Designing a minibinder for an Actinomyces DUF6318 protein

An exposed protein strand poses an awkward chemical problem. Its backbone is polar and content in water, so a binder must replace that water with well-aimed hydrogen bonds while accommodating the charged and aromatic side chains nearby. Our site is such a strand, with an adjacent helix, on a DUF6318 domain-containing protein from Actinomyces. All structures and binding changes here come from computer predictions, and none is measured.

The target, possibly one domain of the full protein: MDEESARGATGSVQYFLELYRYAYMTGDTTELAAMSEDGCVFCNSVVDRVNQLHKDGGWAQKWDQTVTNVRYYDKLEGYDYSRIEATIDYGEMTSYSGGTWKATTVPPTEGQKIRFAIRYTNGRWMIREGEVLS

The 92-residue starting binder: GREEARARLERALSDLSPNLTSIPFKHGDHAYELEFDHEAGTVTVTVVKNADPLEVSADDPDARVRTFPVSPEITDAEIERIADAALELAAQ

Folding the sequences together gives this model.
Amino acid sequence: MDEESARGATGSVQYFLELYRYAYMTGDTTELAAMSEDGCVFCNSVVDRVNQLHKDGGWAQKWDQTVTNVRYYDKLEGYDYSRIEATIDYGEMTSYSGGTWKATTVPPTEGQKIRFAIRYTNGRWMIREGEVLS
Amino acid sequence: GREEARARLERALSDLSPNLTSIPFKHGDHAYELEFDHEAGTVTVTVVKNADPLEVSADDPDARVRTFPVSPEITDAEIERIADAALELAAQ
């Protein structure tokens, strides 16, 4: 994932998705933020939601997730970043809210698509932006 | 030109894997998409004239599409054959 290549970019997005789940489970957003550019609205929104969940003692159980397809777009003319669309299947997700201690369970989702803008900087891929498409 | 398009096609084909299944790009007047279906053991080539690579799809009514059986590890010979076919589709 540290190679400046389509394969390295793909590995970095897969790792970001692992850190996303890890952050929801633990409240630890350090590694997710470290591979996110400061201007990433999607990334900052995830950090804020994780912090809000964990602030009052909430947390999420580990859910199953599988990246089933990755679509890699090379840099387009006039852009300094690449794009990746990941298609993800999610198993059932259970979280516990703080303050109420009530469990919230979300049923499995198949075929969710997320588009990432990514940029190779100082020997690694950084997440510039993300957008849920479906 | 044609040699640059072939080089780009061959690079993209060599990057396909079970973990990287679709690579769209534009060269000249054509958008190309290479799709690897590891379970089916196929690569599908889609070529659309004057299309945006962000929106290229085999479902586009103007798309020229071909599907090839491939080895689990796509070979150099398969890459060359598929690149040639993509250039033929672009020339239609």
């Amino acid at each position: 994932m540290d190679e400046e290549s389509a394969r390295g970019a793909t590995g970095s997005v897969q790792y970001f998705l692992e850190l996303y789940r890890y952050a929801y489970m633990t409240g630890d957003t350090t590694e997710l933020a470290a591979m996110s550019e400061d201007g990433c609205v999607f990334c900052n929104s995830v950090v804020d939601r994780v912090n809000q969940l964990h602030k009052d003692g909430g947390w999420a159980q580990k859910w199953d997730q599988t990246v089933t397809n990755v679509r890699y777009y090379d840099k387009l003319e006039g852009y300094d970043y690449s794009r990746i669309e990941a298609t993800i299947d999610y198993g059932e997700m259970t979280s516990y809210s703080g303050g109420t201690w009530k469990a919230t369970t979300v049923p499995p989702t198949e075929g969710q698509k997320i588009r990432f803008a990514i940029r190779y900087t100082n020997g690694r891929w950084m997440i510039r932006e993300g957008e849920v498409l479906s | 030109g044609r040699e640059e398009a072939r080089a780009r096609l061959e690079r993209a084909l060599s990057d396909l894997s079970p973990n990287l299944t679709s690579i769209p790009f534009k060269h000249g007047d054509h958008a190309y998409e290479l799709e690897f279906d590891h379970e089916a053991g196929t690569v599908t080539v889609t070529v659309v004239k004057n299309a945006d690579p962000l929106e290229v799809s085999a479902d586009d009514p103007d798309a020229r599409v071909r599907t090839f059986p491939v080895s689990p590890e796509i070979t150099d010979a398969e890459i060359e054959r598929i690149a040639d076919a993509a250039l033929e589709l672009a020339a239609q």

Initially, binder Thr21 and Ser22 pair with the target backbone at Val70 and Tyr72. Binder Asp15 and Leu20 lie against target Ala6 and Arg7, while binder Arg8 and Glu33 form salt bridges with target Asp74 and Arg71, respectively. Each design mutates the best design so far.

1. Arg11 to Met, in the binder's first helix, is predicted to be neutral. Neither side chain keeps a steady hold on the target, so removing the charge appears to cost nothing here.

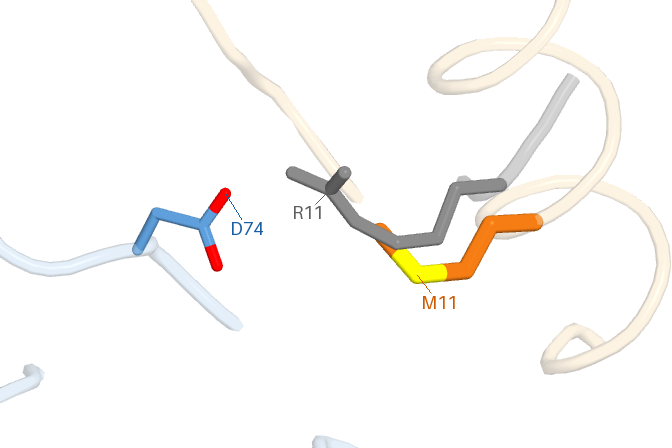
Arg11 to Met with target Asp74; in close-ups the old side chain is gray, the new one orange and target residues blue. Each close-up shows one of several predicted models, with close polar atoms joined by dashes; the text follows the consensus of the predictions, so the two can differ.

2. Asp15 to Met, in the same helix, is predicted to be harmful. The aspartate rests on target Ala6, and there is a backbone hydrogen bond with Arg7. Methionine yields no reliable pose, but a short acid plausibly suits this arginine's neighborhood better than a long nonpolar chain.

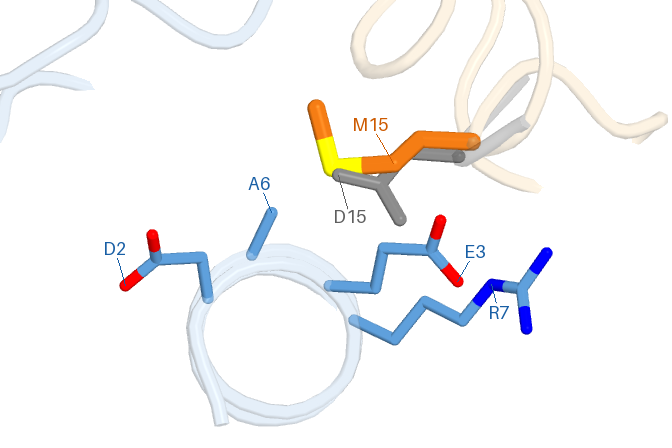
Asp15 to Met with target Asp2, Glu3, Ala6 and Arg7.

3. Arg11 to Lys leaves predicted affinity about unchanged. The charge is preserved, and lysine, like arginine, finds no lasting partner on the target. The starting design stays.

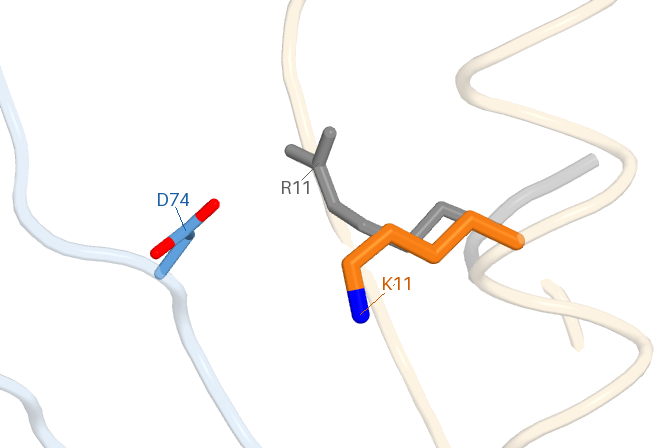
Arg11 to Lys with target Asp74.

4. Ser17 to Asp, in the loop after the binder's first helix, is predicted to be harmless. Serine only grazes target Arg7, whereas aspartate lies against it and forms a salt bridge. The cost of shedding water may cancel that attraction, and the mutation is not kept.

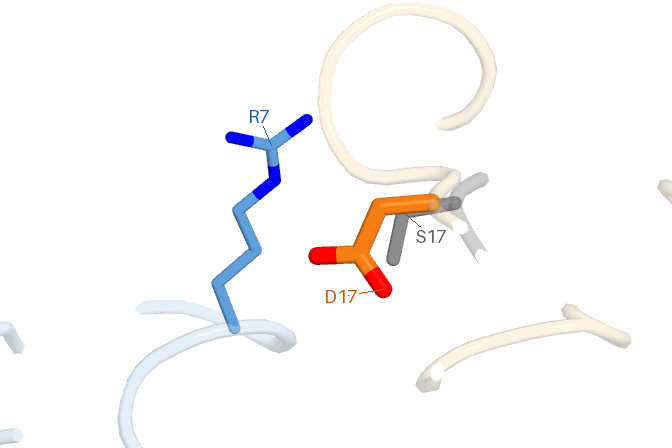
Ser17 to Asp with target Arg7.

5. Leu20 to Phe is computed to be strongly unfavorable. This loop leucine nestles among target Ala6, Arg7, Val70 and Tyr72, where helix meets strand. The mutant cannot be placed with confidence, perhaps because a rigid ring is too bulky for that space.

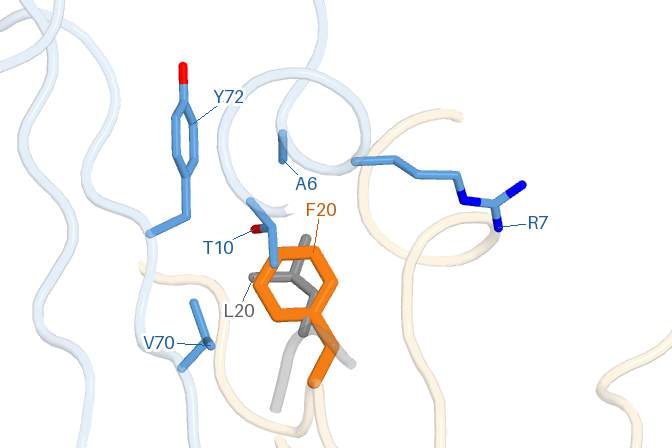
Leu20 to Phe with target Ala6, Arg7, Thr10, Val70 and Tyr72.

6. Pro24 to Arg with Lys26 to Arg, both in the binder's first strand, comes out far ahead in the prediction. Proline leans on target Arg71 and Tyr73 but has no backbone NH to donate. Arg24 keeps the Tyr73 contact and makes backbone hydrogen bonds with Tyr72 and Asp74, despite approaching the like-charged Arg71. Position 26 has no steady contact before or after.

The neighbors adjust too. Binder Asn19 replaces Ser22 in pairing with target Val70, Ile23 reaches Ala6, and Phe25 meets Asp74, while Arg7 loses its backbone bond with binder Asp15 and its contact with Leu20. Extended strand pairing is a likely explanation, though neither mutation is tested alone. This becomes the best design so far.

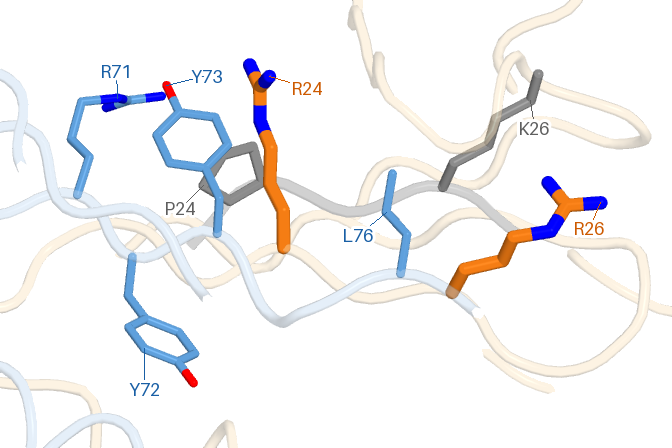
Pro24 to Arg and Lys26 to Arg with target Arg71, Tyr72, Tyr73 and Leu76.

7. With Thr21 to Leu, just before the binder's first strand, predicted affinity decreases sharply. Leucine keeps the backbone pairing with target Val70 and touches Asn69, but cannot reproduce threonine's hydrogen bond to Asn69. Binder Asn19 also loses its bond to Val70, suggesting that the small polar threonine helps align the loop.

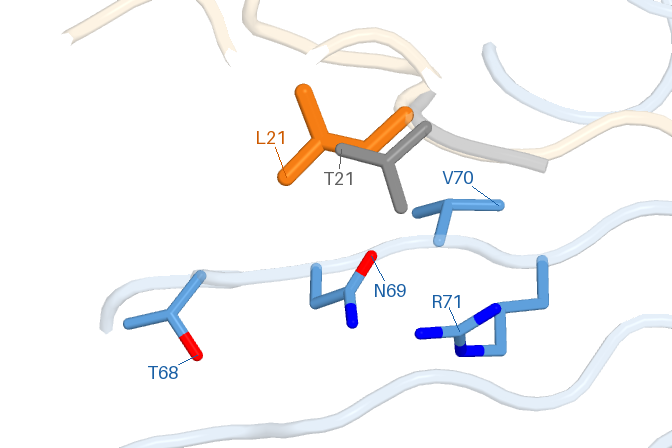
Thr21 to Leu with target Thr68, Asn69, Val70 and Arg71.

8. Ile23 to Met is predicted to be strongly deleterious. Isoleucine sits against target Ala6 and Tyr72, and methionine gives no trustworthy pose. Branching next to the backbone favors a strand shape, which may be what the more flexible methionine lacks.

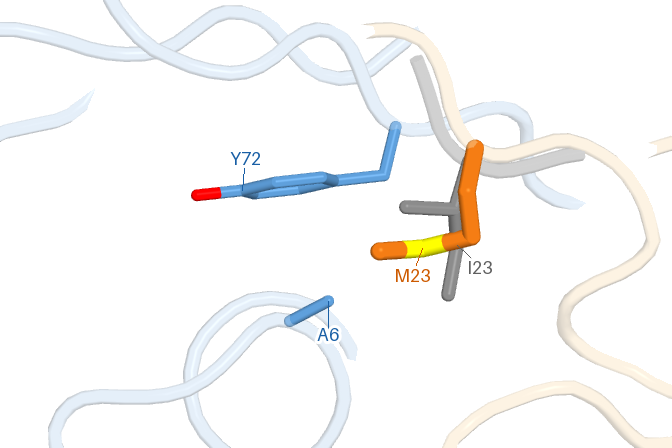
Ile23 to Met with target Ala6 and Tyr72.

9. Ile23 to Val comes out about level in the prediction. Valine gives up target Ala6 but still meets Tyr72. Branching and contact with the ring thus seem more important than reach. Isoleucine stays.

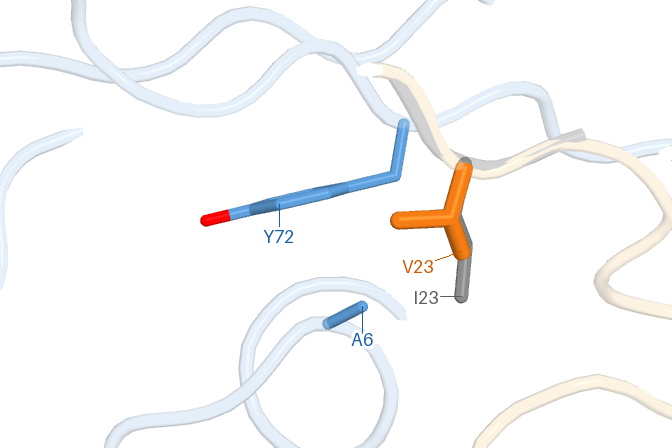
Ile23 to Val with target Ala6 and Tyr72.

10. Asp15 to Tyr with Thr21 to Gln is computed to be unfavorable. Tyrosine spreads over target Ser5, Ala6 and Arg7 but forfeits the salt bridge that Asp15 now makes with Arg7. Glutamine trades the hydrogen bond to Asn69 for bonds to the backbone of Thr68 and Val70, and binder Ser22 takes over from Asn19 in pairing with Val70. The new contacts apparently fail to repay the losses, and either mutation could be responsible.

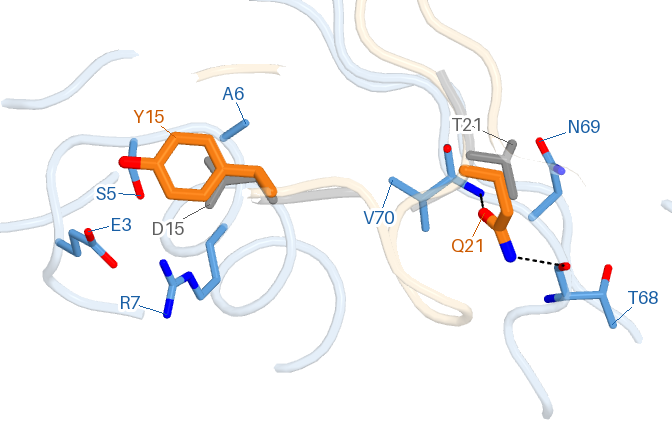
Asp15 to Tyr and Thr21 to Gln with target Ala6, Arg7, Thr68, Asn69 and Val70.

11. Leu20 to Trp falls far behind in the prediction. Leucine's fit against target Ala6 and Val70 gives way to an uncertain pose. Together with the phenylalanine result, this points to a space too tight for aromatic rings.

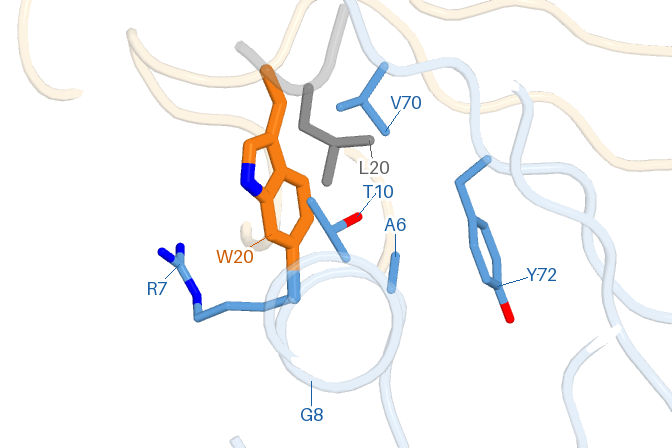
Leu20 to Trp with target Ala6, Arg7, Val70 and Tyr72.

12. Asp15 to Asn with Ser22 to Pro is predicted to be very harmful. No dependable pose emerges, so the reasons are inferred. Asparagine lacks the charge for the bridge to target Arg7. Proline removes both the hydroxyl and the backbone NH from a strand residue that hydrogen-bonds to Arg71 and pairs with Tyr72. Their separate effects are unknown.

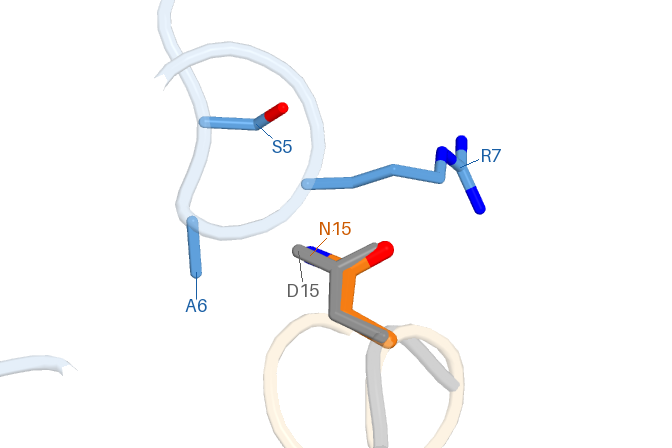
Asp15 to Asn, with the variant laid onto the earlier design's pose, beside target Ser5, Ala6 and Arg7.

13. Arg11 to Lys, now in the binder carrying Arg24 and Arg26, is predicted to be beneficial. Here arginine hydrogen-bonds to the backbone of target Glu4, while lysine forms a salt bridge with Glu3, albeit near the positive Arg7. The same mutation is neutral in design 3, so its value probably depends on position 11 now being within reach of the target. This becomes the best design so far.

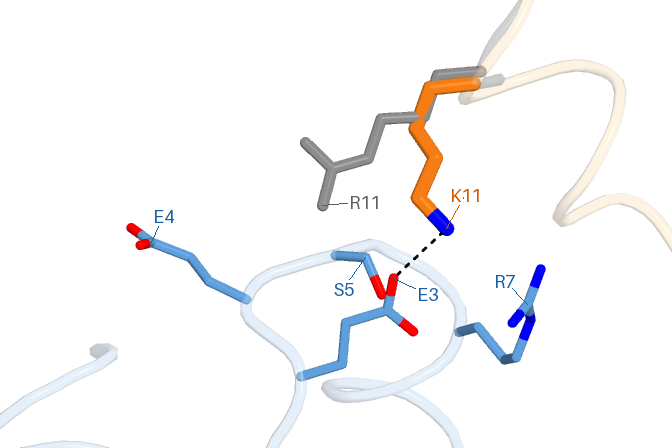
Arg11 to Lys with target Glu3, Glu4, Ser5 and Arg7.

14. Leu54 to Phe, in a later binder loop, is computed to be neutral. Leucine by now only brushes target Arg83, whereas phenylalanine lies against Tyr73, Leu76 and Arg83. The contacts do not explain why this brings no gain, and leucine stays.

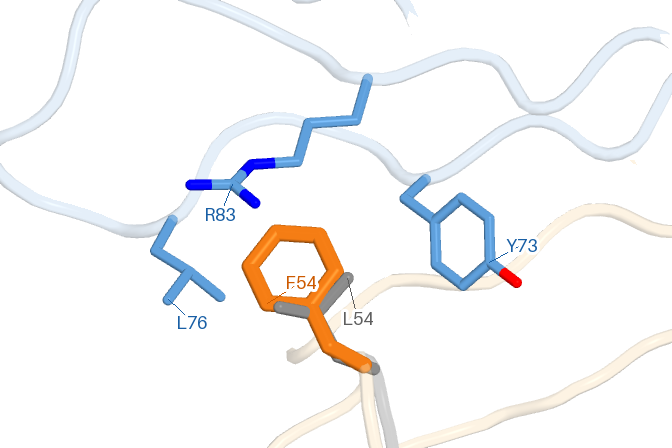
Leu54 to Phe with target Tyr73, Leu76 and Arg83.

15. For Asp15 to Lys with Ile23 to Lys, predicted affinity decreases greatly. The model settles on no convincing pose. The first mutation reverses the charge facing target Arg7, and the second puts a charge where isoleucine covers Ala6 and Tyr72. Either could be costly.

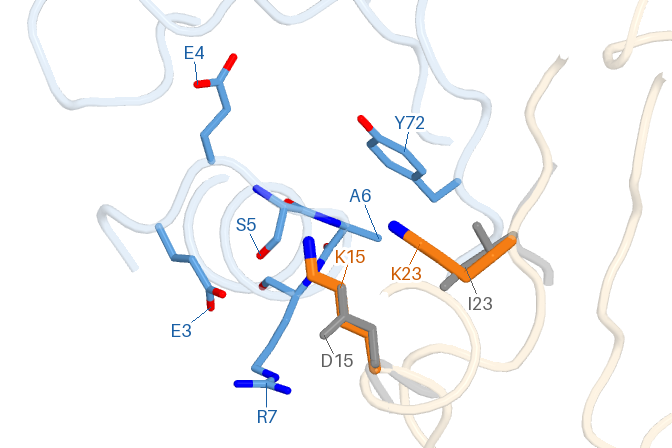
Asp15 to Lys and Ile23 to Lys, with the variant laid onto the earlier design's pose, beside target Ala6, Arg7 and Tyr72.

16. Leu20 to Asp with Ser22 to Asn is predicted to be highly deleterious. The binder adopts a different pose. Position 20 leaves target Ala6 and Val70 to touch Tyr73 and form a salt bridge with Arg71. Asn22 still pairs with Tyr72 but exchanges serine's hydrogen bond to Arg71 for contact with Ala6. A charge may be unwelcome in leucine's nonpolar niche, although the two mutations cannot be separated.

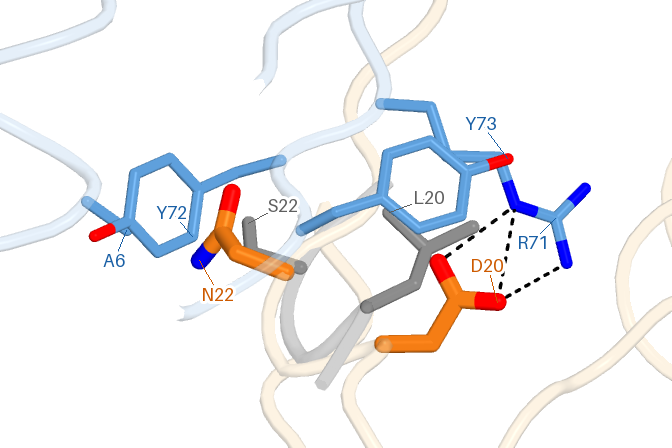
Leu20 to Asp and Ser22 to Asn, with the old binder laid onto the new pose, beside target Ala6, Arg71, Tyr72 and Tyr73.

17. Lys11 to Trp with Glu35 to Gln comes out far behind in the prediction. Tryptophan rests on target Ser5 and gives up the salt bridge to Glu3. In the binder's second strand, Glu35 has been bridging to target Arg71, and glutamine makes no stable contact. Losing these charge pairs probably explains the drop, in unknown proportions.

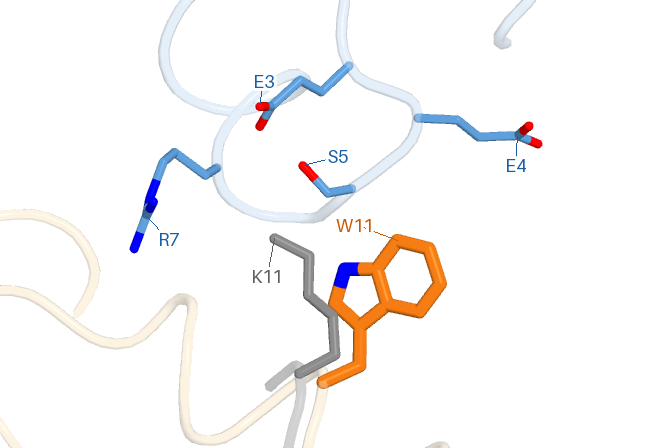
Lys11 to Trp with target Glu3, Glu4, Ser5 and Arg7.

The best overall is design 13, which carries Arg11 to Lys, Pro24 to Arg and Lys26 to Arg. It has a confidently modelled interface and is predicted to bind far better than the start.

Its sequence: GREEARARLEKALSDLSPNLTSIRFRHGDHAYELEFDHEAGTVTVTVVKNADPLEVSADDPDARVRTFPVSPEITDAEIERIADAALELAAQ

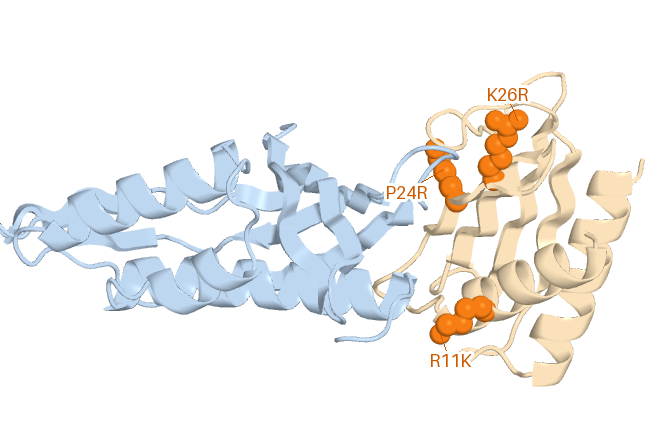
The final complex, with the target pale blue, the binder pale orange and side chains that differ from the start as orange spheres.

Against this target, the predictions favor a binder whose backbone pairs with Val70, Tyr72 and Asp74, using binder positions 19, 21, 22 and 24, with proline best avoided at 22 and 24. Along that stretch they favor leucine at 20, the small hydroxyl side chains of Thr21 and Ser22 facing target Asn69 and Arg71, and a branched isoleucine or valine at 23 against target Tyr72. Aromatic rings at 20, leucine at 21 and methionine at 23 all fare badly.

Around this core, the favored design matches charges: binder Asp15 with target Arg7, Lys11 with Glu3, Arg8 with Asp74, and Glu33 and Glu35 with Arg71. Every design that replaces Asp15 falls behind, though only methionine is tested alone. An added salt bridge at 17 or a larger ring at 54 brings no predicted gain, so extra contacts appear less valuable than preserving the paired strand and its close-fitting side chains.